The target was CstR, a persulfide-sensing transcriptional repressor from Bacillota, modelled with this sequence: MNYDKKMINRINRIQGQLNGIIKMMEEGKDCKDVITQISASKSSLQRLMGIIISENLIECVKAAADDEESSQELINEAVNLLVKSK

The starting design was a 92-residue minibinder: SKTSREQFDELSEELKKARADAIADVAASKNKKELLAAYRKFLRAVVKILRRLKKIKNKKLREEILGKVFDVLKDIYLRASNRAEELERRAQ

Modelled complex:
């Protein structure tokens, strides 16, 4: 799968968020504030994962439409994305 | 032979039915085996729609229905994923 610069920039931003959380912990910030920032980072990761899974699913289904002989196997790969996307 | 508009209208209706059937089947699934069967059935229907929409000569109509297919794929993925989590909790 091709990961574009936009996807990599999203993970870089999340890395910055995590670094900020570390600083908050080192400074003894209120736990509610730390948890709020952790929750924001979790949401950002979930959005990125949804984008990656959606692109991969679309690729699998398009490939199954283009190649009738391997259609069953490609559909199985798409079903596996559902199982692995916990 | 059919016009691009006729092909678009037929595929739009089939996509609407595939979505509705998938929503119902996912919600009715009682275990992981049933859920995956429902999802596989849905994906097979989408593959057939994709093969037919490639035959639409009008590019604008072809791209419009393709966008709808991608939106439905994302919607059903989310619904199936949420149901899988629910069923996994019940199995534990």
């Amino acid at each position: 799968m091709n990961y574009d610069k936009k996807m990599i920039n999203r993970i870089n931003r999340i890395q910055g968020q995590l670094n900020g959380i570390i600083k908050m912990m080192e400074e003894g910030k209120d736990c509610k504030d730390v948890i709020t920032q952790i929750s924001a980072s979790k949401s950002s990761l979930q959005r990125l994962m949804g984008i990656i899974i959606s692109e991969n699913l679309i690729e699998c289904v398009k490939a199954a439409a283009d190649d009738e002989e391997s259609s069953q196997e490609l559909i199985n790969e798409a079903v596996n994305l559902l199982v692995k996307s916990k | 032979s059919k016009t691009s508009r006729e092909q678009f209208d037929e595929l739009s209706e089939e996509l609407k039915k595939a979505r509705a059937d998938a929503i119902a089947d996912v919600a009715a699934s009682k275990n992981k085996k049933e859920l995956l069967a429902a999802y596989r059935k849905f994906l097979r229907a989408v593959v057939k729609i994709l093969r037919r929409l490639k035959k639409i000569k009008n590019k604008k109509l072809r791209e419009e229905i393709l966008g709808k297919v991608f939106d439905v794929l994302k919607d059903i993925y989310l619904r199936a994923s949420n149901r899988a989590e629910e069923l996994e909790r019940r199995a534990q």

The site was a mostly helical surface toward the target's C-terminus. Helices 2 and 3 of the binder covered hydrophobic target residues including Leu57, Ile58, Val61, Ile75, Val79 and Leu82, with salt bridges to target Asp66 and Lys86 on either side. None of these binders was made or assayed, so every structure and binding effect here is a prediction.

## Candidate 1: Tyr77→Phe

Tyr77→Phe, on binder helix 3, left predicted binding essentially unchanged. The tyrosine had rested against target Ile53, Leu82 and Ser85 and hydrogen-bonded to that serine. Phenylalanine gave up the bond, kept the packing and also reached target Leu57 and Leu81, while binder Leu73 lost Leu57. The ring apparently mattered more than its hydroxyl in this pose. The starting design remained the running best.

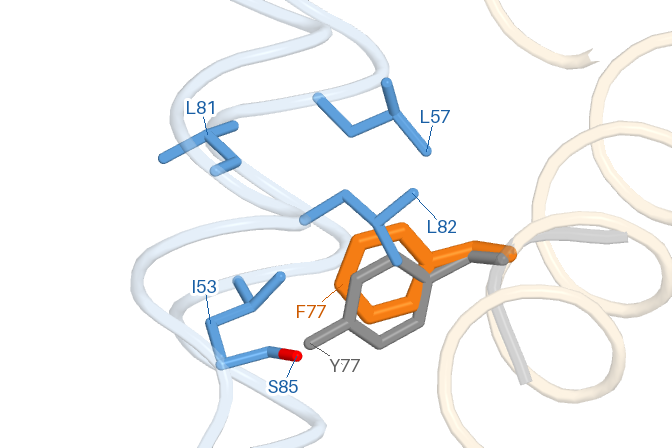
Tyr77→Phe, with the old side chain in gray, the new one in orange, and target Ile53, Leu57, Leu81, Leu82 and Ser85 in blue. These views use one predicted model apiece and draw its polar contacts as dashes; only those that persist from model to model count as bonds in the text.

## Candidate 2: Tyr39→Val

Predicted affinity fell with Tyr39→Val on helix 2, and the mutation was dropped. Tyrosine had lain across target Val79 and Leu82, which valine only grazed, and binder Leu73 again lost target Leu57. A short, branched side chain probably lacked the reach to cover this hydrophobic patch.

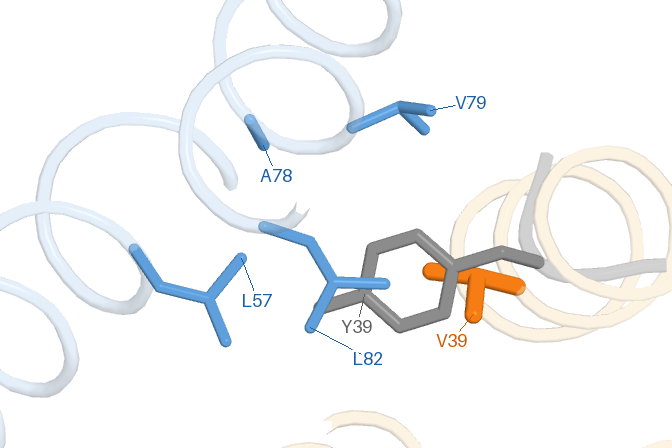
Tyr39→Val beside target Leu57, Ala78, Val79 and Leu82.

## Candidate 3: Ala80→Leu

Ala80→Leu, on helix 3, had a negative predicted effect and was not kept. Alanine had fitted against target Leu82, yet the larger leucine hardly met it. Binder Leu43 traded target Ala78 for Leu57, binder Val47 gained target Val61, and binder Tyr77 stopped packing against target Ser85. This reshuffling suggests there was little room for extra bulk.

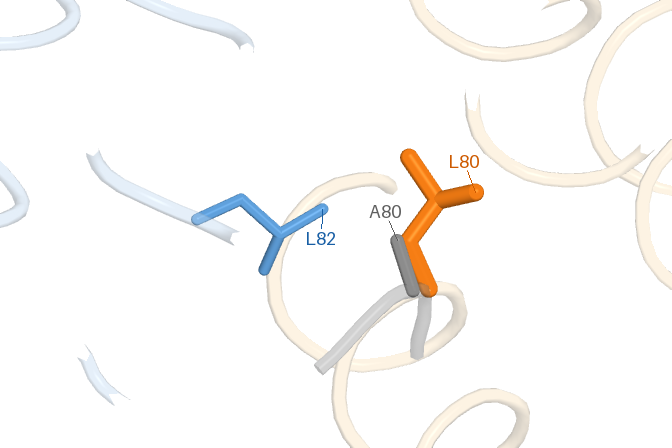
Ala80→Leu next to target Leu82.

## Candidate 4: Glu88→Asp

With Glu88→Asp, near the end of helix 3, predicted affinity held about level, and the running best stood. Glutamate had leaned on target Lys86 and formed a salt bridge with it. Aspartate, one methylene shorter, made no lasting contact with the target. The bridge seemed to contribute little, as is common where water competes for the charges.

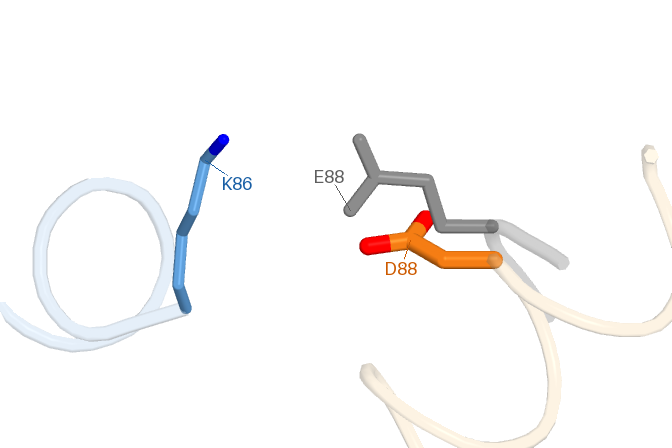
Glu88→Asp with target Lys86.

## Candidate 5: Lys32→Arg

The predicted effect of Lys32→Arg on helix 2 was neutral, and it was not carried forward. Arginine settled against target Val83, which lysine had only brushed, but binder Glu88 lost its salt bridge to target Lys86. The changes may have offset each other, or both may have been minor.

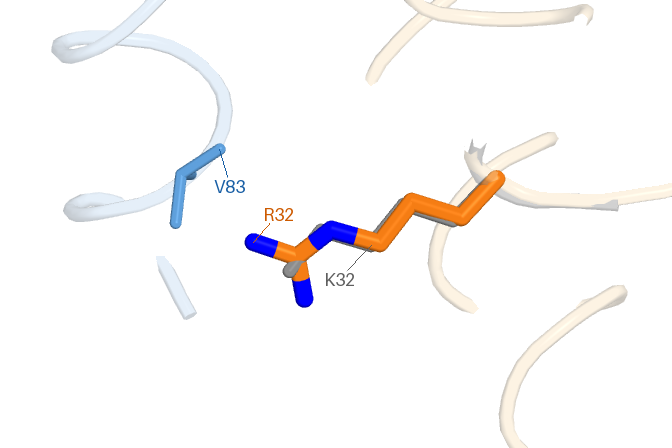
Lys32→Arg near target Val83.

## Candidate 6: Leu73→Tyr

Leu73→Tyr, on helix 3, sharply reduced predicted binding and was discarded. Leucine had nestled against target Leu57 and Val61, in the hydrophobic middle of the site. The variant could not be placed reliably on the target, so its contacts are unknown. Plausibly, a large ring with a polar tip could not fit where leucine had.

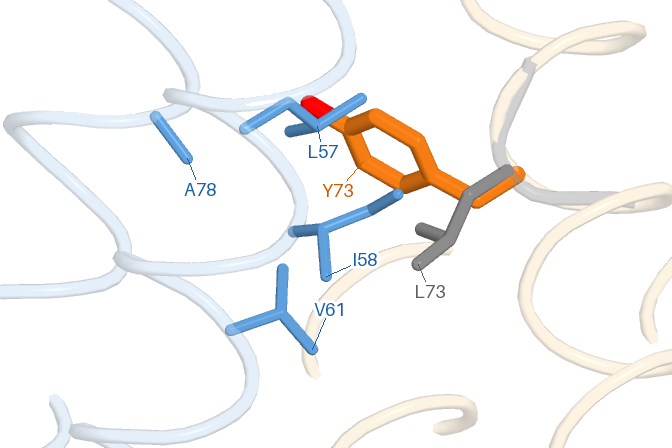
Leu73→Tyr laid onto the earlier design's pose, with target Leu57, Ile58, Val61 and Ala78.

## Candidate 7: Val47→Ile

Val47→Ile on helix 2 was about even with the running best by the score, so valine stayed. Both side chains touched target Ala64, Ala65 and Ile75, and the added carbon found no new partner. Elsewhere, binder Tyr77 gained target Leu57 while binder Leu43 lost target Ile75 and Ala78, so packing seemed merely to be redistributed.

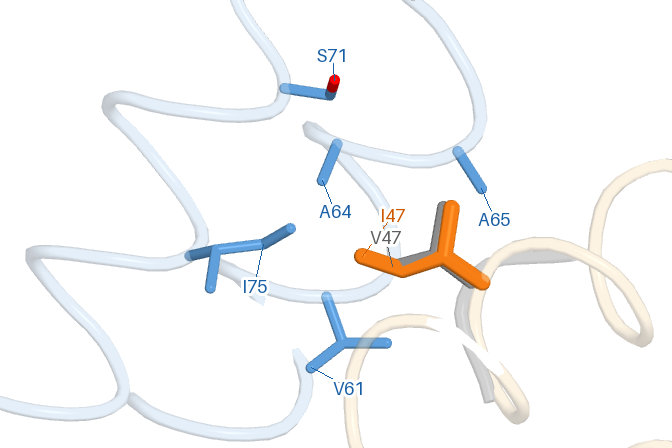
Val47→Ile among target Val61, Ala64, Ala65, Ser71 and Ile75.

## Candidate 8: Lys32→Glu

The charge reversal Lys32→Glu left predicted binding much as it was and was not adopted. In place of lysine's glancing contact with target Val83, glutamate formed a salt bridge with target Lys86. Binder Glu88 lost its own bridge to that lysine, so the target had in effect swapped one acidic partner for another.

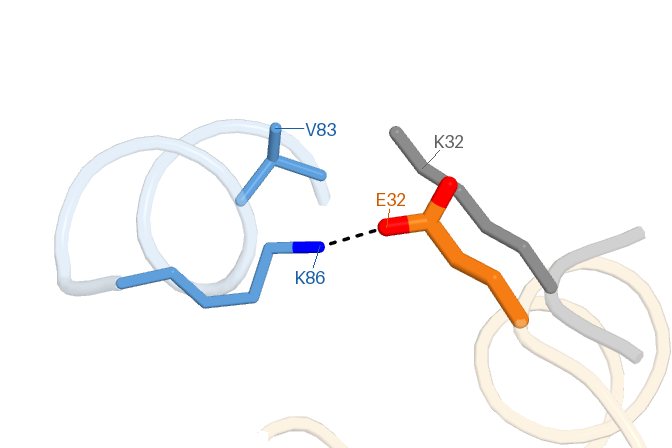
Lys32→Glu with target Val83 and Lys86.

## Candidate 9: Leu50→Met

Predicted affinity scarcely moved with Leu50→Met on helix 2, and leucine was retained. Leucine had contacted target Val61 and Ala65, whereas methionine lay against target Lys62. The hydrocarbon stem of a lysine offers a packing surface too, which may have made this an even trade.

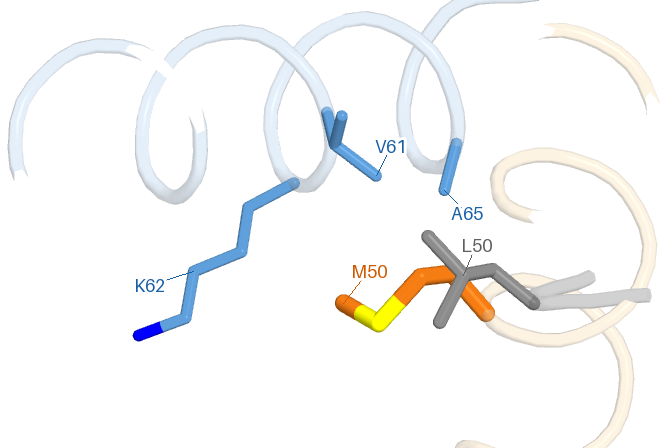
Leu50→Met beside target Val61, Lys62 and Ala65.

## Candidate 10: Ser81→Leu

Ser81→Leu, on helix 3, was inferior by the score and was set aside. Serine had only skimmed target Leu82 and Ser85, while leucine pressed against target Leu82 and Lys86. However, binder Tyr77 lost its packing with target Ser85, as it had with Ala80→Leu. Bulk on this turn may have propped the helix away from the target.

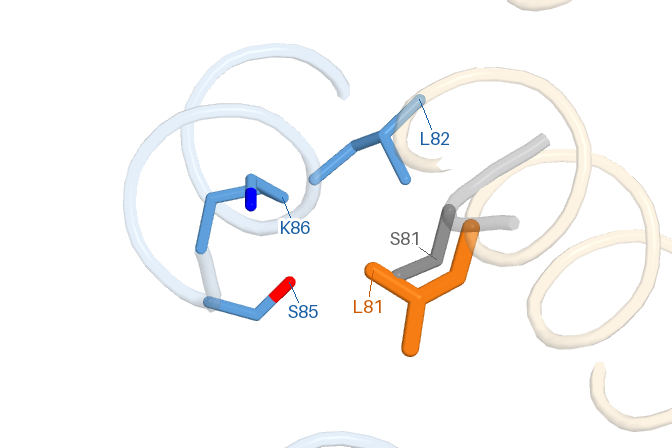
Ser81→Leu alongside target Leu82, Ser85 and Lys86.

## Candidate 11: Phe70→His

Predicted affinity rose sharply with Phe70→His on helix 3, and this candidate became the running best. Phenylalanine had sat against target Ile58 and Lys62. Histidine kept Ile58 and both touched and hydrogen-bonded to target Glu55.

The binder's pose also shifted. Binder Val47 exchanged target Ala64 and Ala65 for Val61, binder Leu50 exchanged target Ala65 for Ile58, and binder Arg51 gained packing against target Asp66. A ring able to donate a hydrogen bond likely suited a spot where an acid borders hydrophobic surface, though the bond's contribution cannot be separated from that of the new pose.

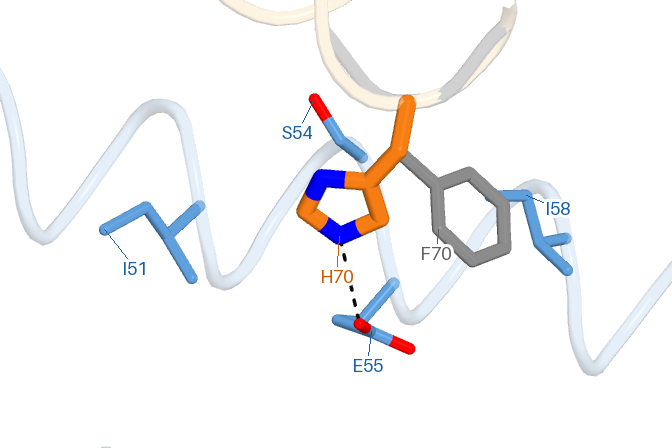
Phe70→His, with the old binder laid onto the new pose, near target Ile51, Ser54, Glu55 and Ile58.

## Candidate 12: Leu73→Phe

Added to the His70 design, Leu73→Phe reduced predicted binding and was not kept. In the shifted pose, leucine had contacted target Ser54, Leu57 and Ile58, and phenylalanine swapped Ile58 for Ile53. Binder His70 gained target Ser54, but binder Tyr77 lost its packing with target Ser85 and binder Asn82 its hydrogen bond to target Gln46. Together with the tyrosine result, this suggests that aromatic bulk fitted poorly here even without a hydroxyl.

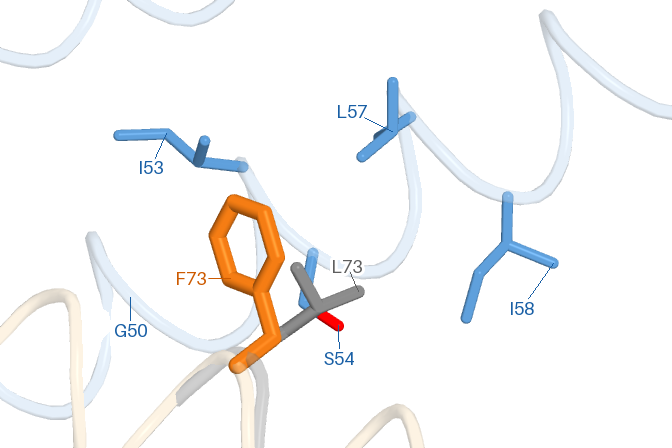
Leu73→Phe among target Gly50, Ile53, Ser54, Leu57 and Ile58.

## Candidate 13: Lys74→Trp

For Lys74→Trp on helix 3, the predicted effect was negative, and the running best stood. Lysine had packed against target Ile51 alone. Tryptophan spread over target Arg47, Gly50 and Ile51, hydrogen-bonded to the Arg47 backbone, and bonded through its own backbone to target Ser54. Binder Tyr77, meanwhile, lost target Met49. These richer contacts do not readily explain the decline.

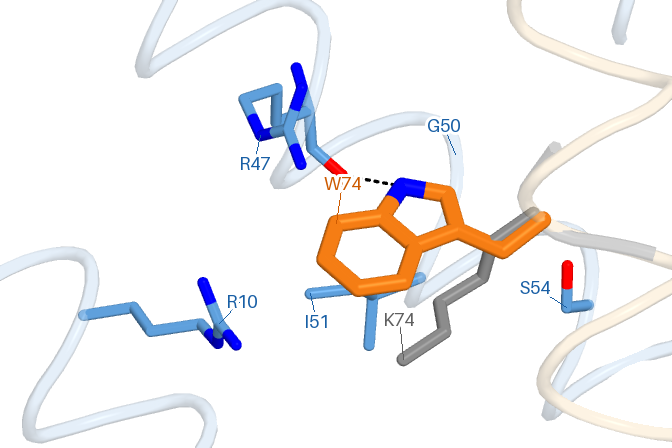
Lys74→Trp with target Arg10, Arg47, Gly50, Ile51 and Ser54.

## Candidate 14: Lys74→Val

Lys74→Val improved predicted binding and joined His70 in the running best. Valine touched target Ile51 just as lysine had, but its neighbours changed. Binder His70 now reached Ile51 too, and binder Tyr77 gained packing and a hydrogen bond with target Gln46, which lost its bond to binder Asn82. A compact hydrophobic residue may have let the helix settle in a way that neither lysine nor tryptophan allowed.

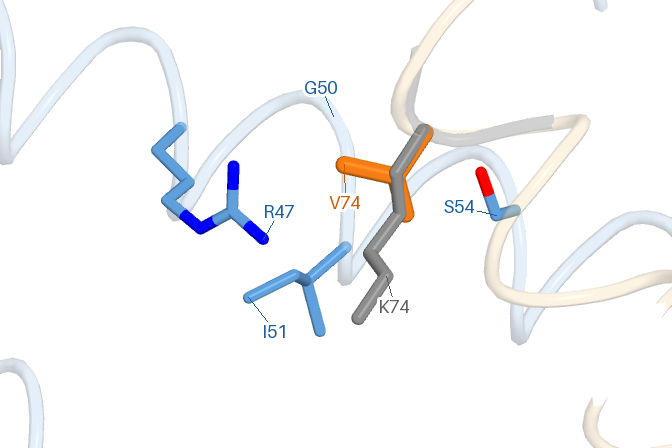
Lys74→Val beside target Arg47, Gly50, Ile51 and Ser54.

## Candidate 15: Arg51→Gln

Predicted binding was effectively unchanged by Arg51→Gln on helix 2, so arginine stayed. Arginine had formed a salt bridge with target Asp66 and hydrogen bonds to target Ser71 and the backbones of Ala65 and Asp67. Glutamine retained only the packing against Asp66 and the bond to Ser71. The rest of this polar network along the target's loop apparently added little.

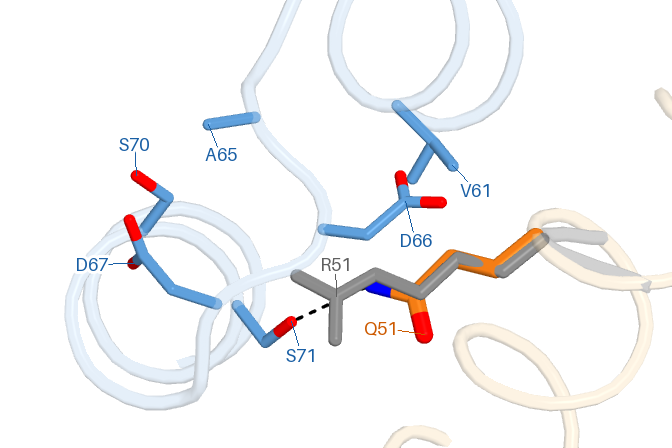
Arg51→Gln near target Ala65, Asp66, Asp67 and Ser71.

## Candidate 16: His70→Lys

His70→Lys roughly matched the running best by the score and did not replace it. Histidine had lain against target Ile51, Glu55 and Ile58. Lysine kept Glu55 and Ile58 and made a salt bridge with the glutamate, while binder Tyr77 and Ser81 lost their hydrogen bonds to target Gln46. Either polar side chain seemed able to partner Glu55 while covering Ile58.

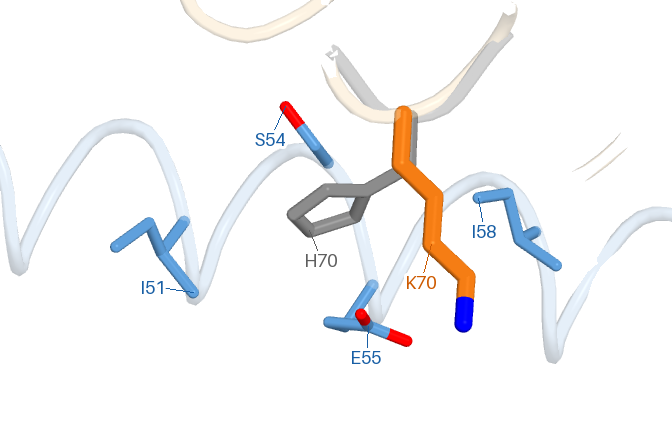
His70→Lys with target Ile51, Ser54, Glu55 and Ile58.

## The final design

The best design overall was candidate 14, carrying Phe70→His and Lys74→Val: SKTSREQFDELSEELKKARADAIADVAASKNKKELLAAYRKFLRAVVKILRRLKKIKNKKLREEILGKVHDVLVDIYLRASNRAEELERRAQ

Its predicted binding was greatly improved over the start, and its interface was modelled with confidence.

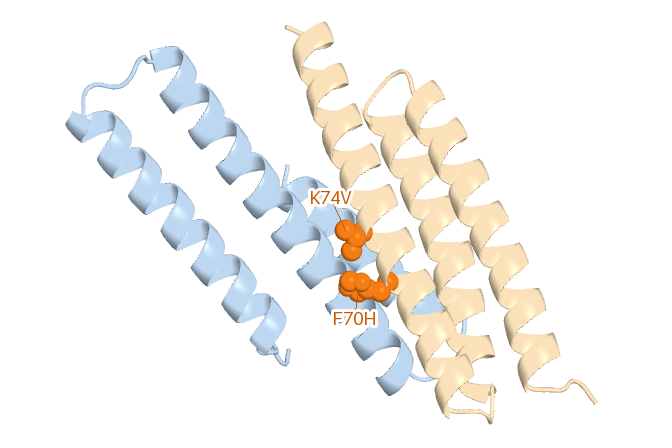
The whole final complex, with the target in pale blue, the binder in pale orange, and binder His70 and Val74 as orange spheres.

## What CstR wants from a binder

The predictions favored a closely fitted hydrophobic core with a polar partner for target Glu55. At binder position 70, that meant histidine or lysine, which met both Glu55 and target Ile58. Position 73 did best with leucine against target Leu57 and Ile58, and position 74 with a compact valine against target Ile51. Binder Tyr39 supplied the reach to cover target Val79 and Leu82. An aromatic ring at binder position 77 spanned target Ile53, Leu82 and Ser85, with phenylalanine matching tyrosine in the starting pose.

The predictions disfavored aromatic rings at binder position 73, tryptophan at 74, valine at 39, and leucine in place of the small Ala80 or Ser81. They tolerated the similar hydrophobic residues tried at 47 and 50, and were largely indifferent to the salt bridges made or broken at 32, 51 and 88. Overall, they favored side chains sized to the available space over ones that simply touched more of the target.